Reshaping a minibinder against restriction endonuclease subunit S

The target is restriction endonuclease subunit S from the Terrabacteria group, possibly a single domain of it: MVTLDRLTLLISRGIAPKYDDDSTQIVLNQKCIRDHYIDTLQARRHKPKVINEKWLQYGDLLINSTGEGTLGRAAQVWFVPENMTVDSHVTIIRPQNQLLLFYIGLWGISHEREIEALHTGSTGQTELPRDRVKAMELRLPDNDTLTRFNDVIAPMVSAIVVNQQENARLASVRDALLPKLMSGEIDVSEIDI

The starting design is a 63-residue minibinder: DDDDDDDDVFLFVVYKLLKEGKIILAIIYIFNFFPEFNAADDDDDDLDKIFDKVEKIFRKLQK

The target site is mostly helical, spanning Tyr103 to His111 and Thr145 to Asn163, with loop residues His36, Trp78, Arg139 and Pro141 alongside. The binder faces it with its second and third helices. All structures and outcomes here are computed, and none is measured. Each trial mutates the best design so far and is compared with it.

Q: In trial 1, how would p.Ile23Trp change the interaction with the target?

A: It is predicted to weaken it greatly. Ile23, in binder helix 2, rests against target Met156, Ala159 and Ile160. Tryptophan loses Met156, perhaps because its broad ring cannot settle where the compact isoleucine does. Ile23 stays.

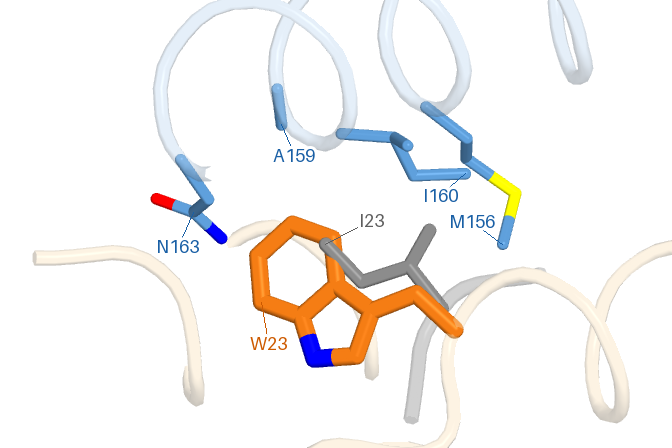
The p.Ile23Trp mutation beside target Met156, Ala159 and Ile160, with the old side chain gray, the new one orange and target residues blue. Each close-up shows one of several predicted models, with close polar atoms joined by dashes; a bond that most other predictions lack is treated as absent in the text.

Q: In trial 2, does p.Glu36Gln/p.Asp48Tyr/p.Phe58Leu help or hurt?

A: It hurts predicted binding badly. Binder position 36 lets go of target Pro141 and Thr145. In helix 3, Tyr48 replaces a salt bridge to target Arg148 with simple packing, and Leu58 keeps target Met156 but loses Pro155 and Ala159. The blame cannot be divided, and none is kept.

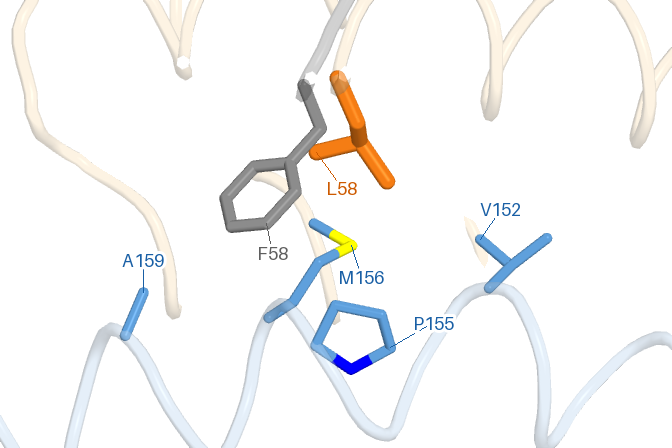
The p.Phe58Leu mutation with target Pro155, Met156 and Ala159.

Q: For trial 3, is binding with p.Val54Ile increased, decreased or unchanged?

A: About unchanged, in the prediction. Either side chain in binder helix 3 lies against target Val152, and the extra carbon finds no new partner. Val54 stays.

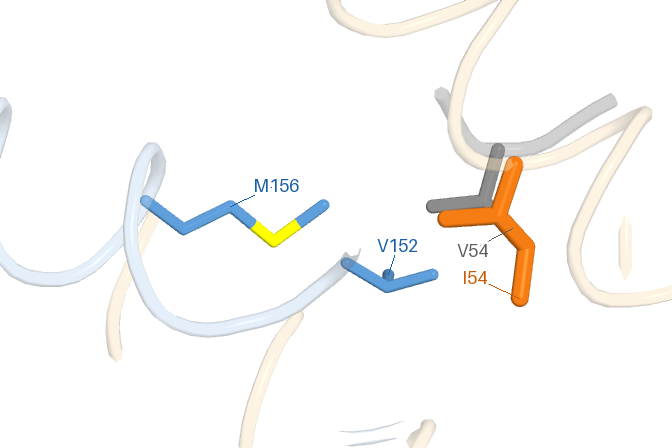
The p.Val54Ile mutation with target Val152 and Met156.

Q: In trial 4, how would p.Asp48Gly change the interaction?

A: It likely wouldn't change the modelled binding. Glycine gives up the salt bridge and only grazes target Arg148, so this charge pair seems dispensable. With nothing gained, Asp48 stays.

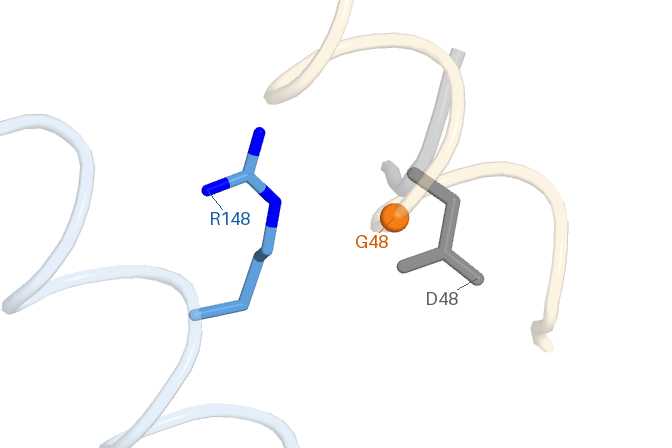
The p.Asp48Gly mutation with target Arg148.

Q: In trial 5, does p.Ile28Ala help or hurt?

A: It is predicted to hurt severely. Ile28, in binder helix 2, makes a hydrophobic contact with target Ile109, which alanine may be too short to maintain. The mutant has no reliable modelled placement, so that explanation is uncertain. Ile28 stays.

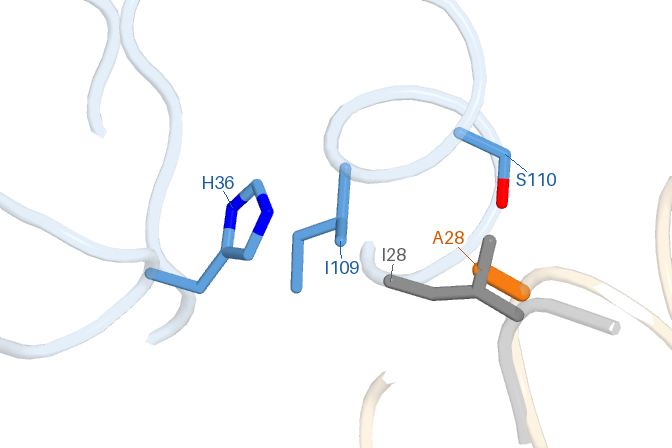
The p.Ile28Ala mutation with target His36, Ile109 and Ser110.

Q: For trial 6, how would you classify the effect of p.Asp48Gly/p.Phe58Tyr on binding?

A: Sharply decreased, by prediction. Gly48 forms a backbone hydrogen bond to target Arg148. Tyr58 still touches target Pro155 and Met156 and hydrogen-bonds to the Pro155 backbone, but leaves Ala159. Since Gly48 alone is neutral, tyrosine is the likely cause; its hydroxyl may pull the ring off its nonpolar seat. Neither is kept.

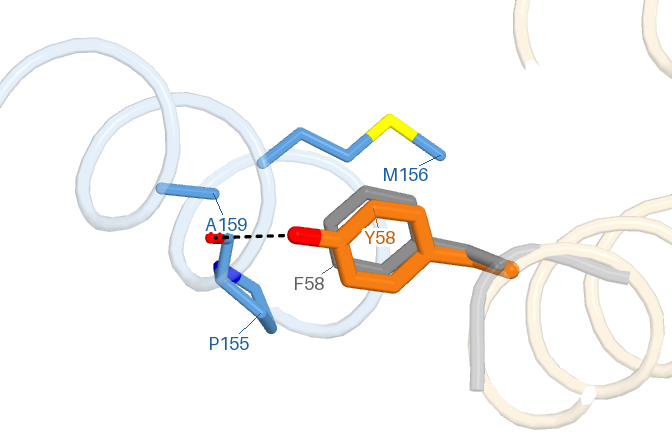
The p.Phe58Tyr mutation with target Pro155, Met156 and Ala159.

Q: In trial 7, how would p.Ile24Leu change the interaction?

A: It is expected to strengthen it. In binder helix 2, leucine meets target His36, Trp78 and Ile160 just as isoleucine does. Elsewhere, binder Ile27 gains target Val157, and binder Asn38 gains target Pro141. The different branching may let the helix sit more snugly. Leu24 is carried forward.

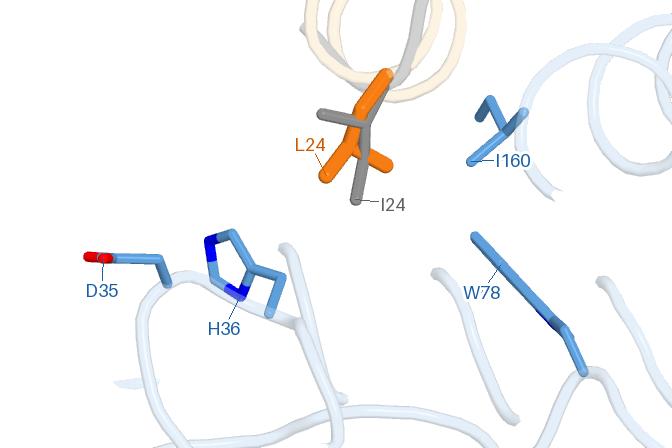
The p.Ile24Leu mutation with target His36, Trp78 and Ile160.

Q: In trial 8, does p.Asn38Ala/p.Asp44Pro/p.Asp46Val help or hurt?

A: It helps, according to the model. Binder Asn38 leans on target Pro141, whereas Ala38 just brushes Thr145. Positions 44 and 46, in helix 3, have no lasting target contact before or after. The contacts do not explain the gain, though shedding negative charge from an acidic stretch of the binder might. All three are carried forward.

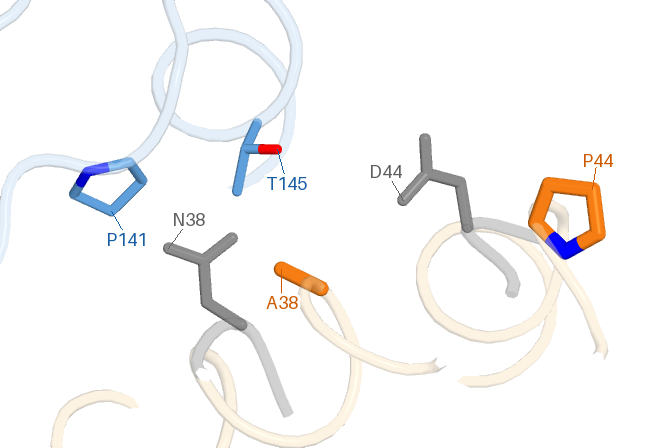
The p.Asn38Ala/p.Asp44Pro mutations with target Pro141 and Thr145.

Q: For trial 9, is binding with p.Phe58Ile increased, decreased or unchanged?

A: Predicted binding is greatly decreased. The binder's phenylalanine spans target Pro155, Met156 and Ala159, while isoleucine reaches only Met156. Leucine and tyrosine also lose Ala159, suggesting that this patch needs a broad, wholly nonpolar ring. Phe58 stays.

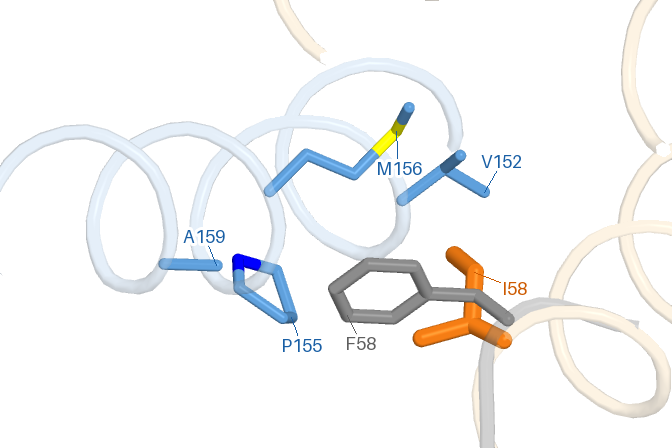
The p.Phe58Ile mutation with target Pro155, Met156 and Ala159.

Q: In trial 10, how would p.Phe34Asn change the interaction?

A: It would weaken it, the model suggests. Phe34, in binder helix 2, now nestles among target Tyr103, Pro141, Thr145 and Phe149. Small, polar asparagine holds none of them, probably leaving this largely hydrophobic surface uncovered. Binder Ile27 also loses target Val157, and binder Leu47 loses target Thr145. Phe34 stays.

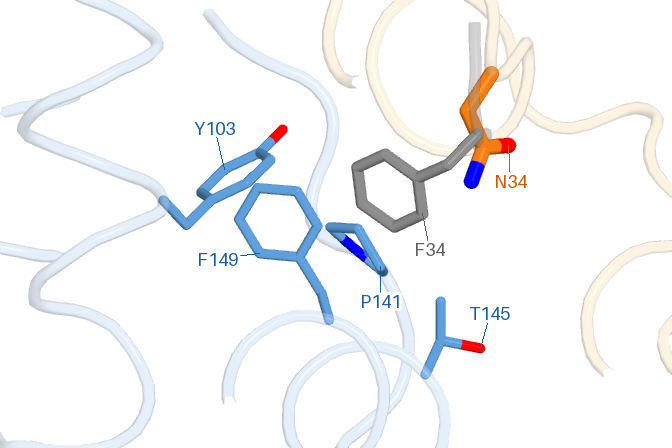
The p.Phe34Asn mutation with target Tyr103, Pro141, Thr145 and Phe149.

Q: In trial 11, does p.Glu55Trp help or hurt?

A: It hurts computed binding. Glu55, in binder helix 3, pairs with target Arg148 and touches Val152. Tryptophan trades both for Pro155. Binder Asp52 loses its own salt bridge to Arg148, although Asp48 gains packing there. The new contacts apparently cannot repay the lost charge pairing. Glu55 stays.

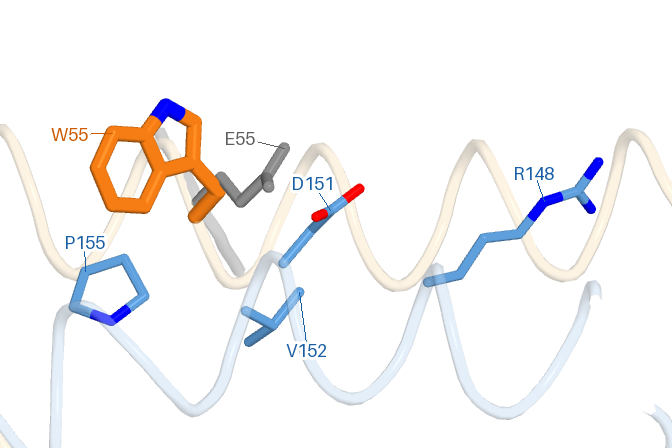
The p.Glu55Trp mutation with target Arg148, Val152 and Pro155.

Q: For trial 12, how would you classify the effect of p.Leu47Phe on binding?

A: Decreased, in the prediction. Leu47, in binder helix 3, touches target Thr145, and phenylalanine fails to hold that contact. Binder Ile27 loses target Val157 and binder Glu55 loses target Val152, so the larger ring may disturb how the helices sit. Leu47 stays.

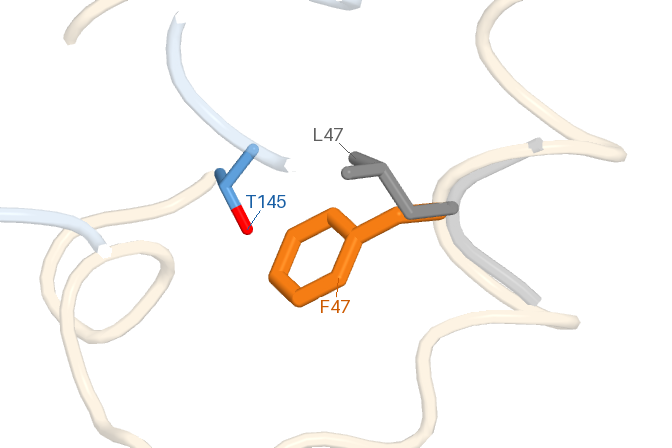
The p.Leu47Phe mutation with target Thr145.

Q: In trial 13, how would p.Leu47Phe/p.Gln62Gly change the interaction?

A: It is predicted to weaken it greatly. This time binder Phe47 does reach target Thr145, while Gly62 drops glutamine's faint touch on target Ala159. Binder Leu24 loses target Trp78, and Glu55 again loses target Val152. The pair fares worse than Phe47 alone, possibly because glycine loosens the end of helix 3. Neither is kept.

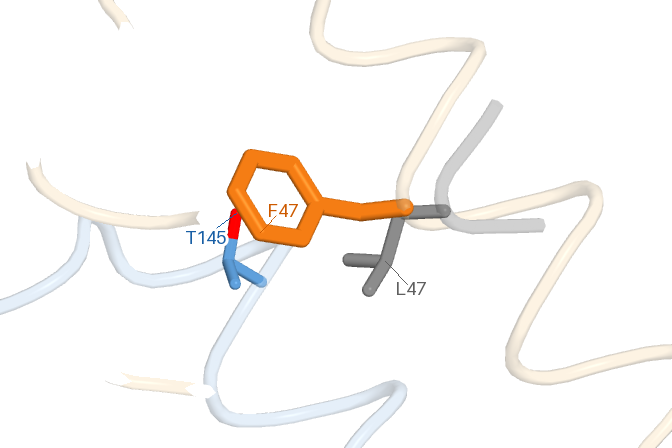
The p.Leu47Phe mutation of this pair with target Thr145.

Q: In trial 14, does p.Ile27Ala/p.Ile50Val help or hurt?

A: It helps predicted binding. Binder Ile27 touches target Leu106, Ile153, Met156 and Val157, while alanine keeps only Leu106. Position 50, in helix 3, makes no stable target contact either way. Binder Leu18 newly reaches target Met156. Smaller side chains may allow a closer fit, but neither mutation can be credited alone. Both are carried forward.

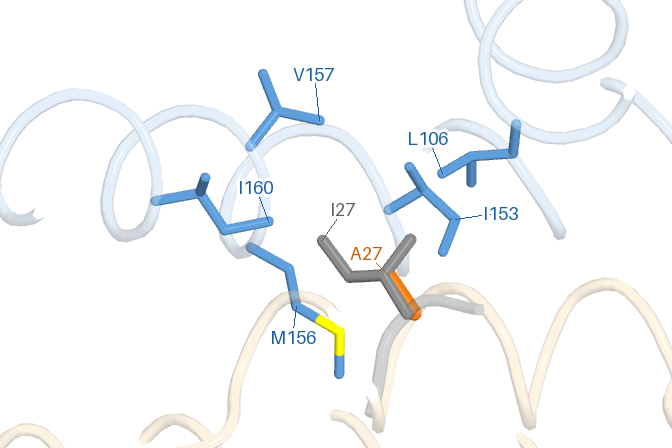
The p.Ile27Ala mutation with target Leu106, Ile153, Met156 and Val157.

Q: For trial 15, is binding with p.Ile28Val increased, decreased or unchanged?

A: Essentially unchanged, as modelled. Binder position 28 shifts from target Ile109 to Ser110, and binder Asn32 gains a hydrogen bond to Ser110. Valine seemingly retains enough branched bulk where alanine does not. Ile28 stays.

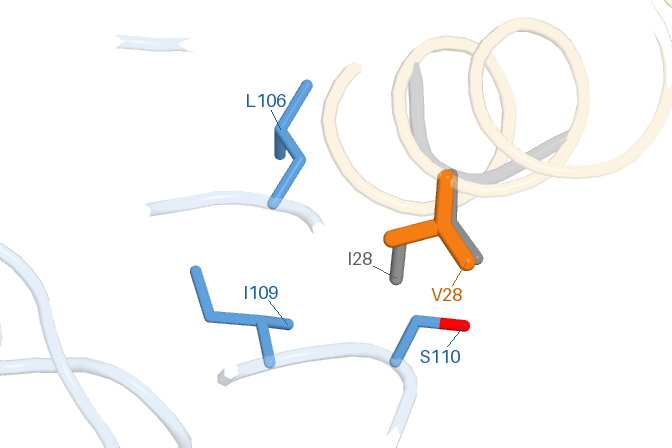
The p.Ile28Val mutation with target Leu106, Ile109 and Ser110.

Q: In trial 16, how would p.Phe31Gln/p.Glu55Arg change the interaction?

A: It is expected to weaken it. Phe31, in binder helix 2, sits among target Tyr103, Leu106, Trp107, Ser110, His111 and Phe149. Glutamine loses Ser110 and His111 but hydrogen-bonds to the backbones of Tyr103 and Trp107. Arg55 keeps target Val152, yet neither it nor binder Asp52 pairs with target Arg148. Nearby packing also shifts. A polar group in an aromatic pocket and like charges close together could each be costly. Neither mutation is kept.

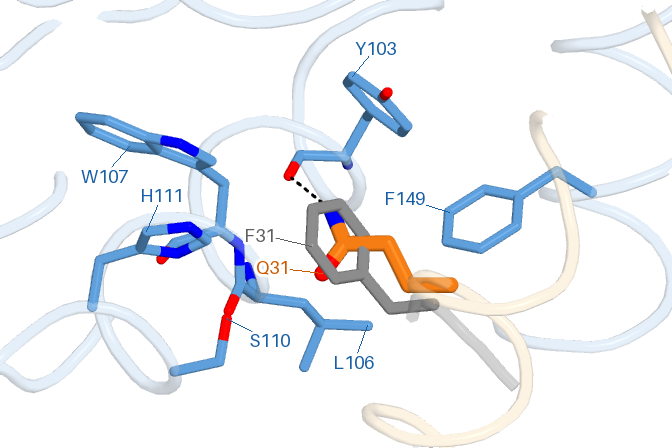
The p.Phe31Gln mutation with target Tyr103, Leu106, Trp107 and Phe149.

Q: In trial 17, does p.Pro35Val help or hurt?

A: It helps, by prediction. Pro35, in binder helix 2, lies against target Arg139, whereas valine only skims Arg139 and Tyr103. Binder Ile23, Ile30 and Phe34 gain target Ala159, Val152 and Leu146 respectively, while binder Leu18 leaves Met156. Removing proline's backbone constraint may let the helix settle better. Val35 is carried forward.

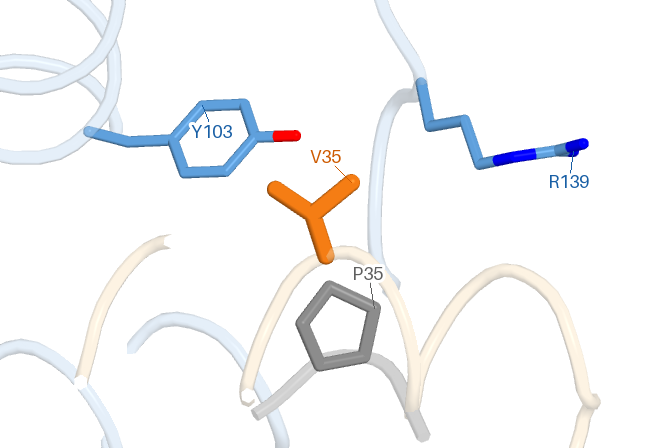
The p.Pro35Val mutation with target Tyr103 and Arg139.

Q: For trial 18, how would you classify the effect of p.Asp6Tyr/p.Glu36Ala on binding?

A: About unchanged, in the computed complex. Binder position 6, in helix 1, and by now position 36 have no persistent target contact with either side chain, which probably explains the indifference. Neither mutation is kept.

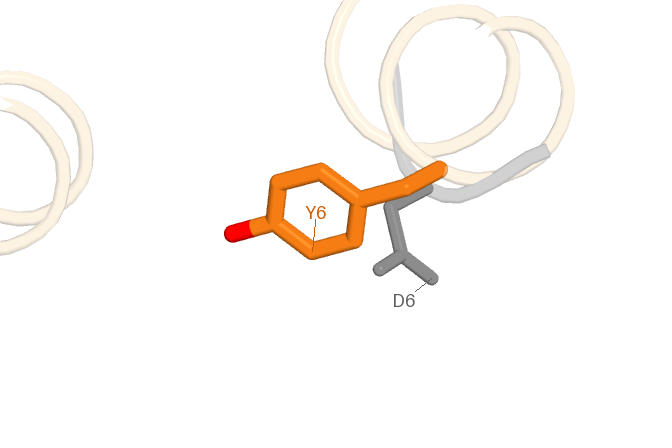
The p.Asp6Tyr mutation, with no target residue near enough to be drawn.

The best design overall comes from trial 17 and carries p.Ile24Leu/p.Ile27Ala/p.Pro35Val/p.Asn38Ala/p.Asp44Pro/p.Asp46Val/p.Ile50Val. It is predicted to bind far better than the start, with a confidently modelled interface.

Its sequence is: DDDDDDDDVFLFVVYKLLKEGKILLAAIYIFNFFVEFAAADDDPDVLDKVFDKVEKIFRKLQK

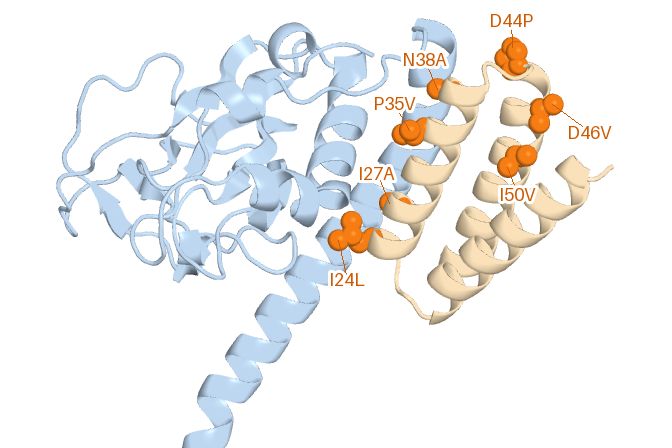
The whole final complex, with the target pale blue, the binder pale orange and side chains that differ from the start as orange spheres.

For this target, the predictions favor a closely fitted hydrophobic face. Binder Phe31 and Phe34 cover the region around target Tyr103 and Phe149, though Phe31 is only tested alongside another mutation. Phe51, never varied, lies against target Arg148, Phe149 and Val152, and Phe58 spans target Pro155, Met156 and Ala159. Branched aliphatic side chains suit the rest: isoleucine at 23, leucine at 24 and 47, and isoleucine or valine at 28 and 54. Valine is preferred over proline at 35, and alanine at 27 is favored together with valine at 50.

The predictions also favor acidic residues facing target Arg148, with binder Glu55 appearing more important than Asp48. They argue against larger rings at 23, 47 and 55, alanine at 28, a small polar residue at 34, and any of the tested replacements for Phe58.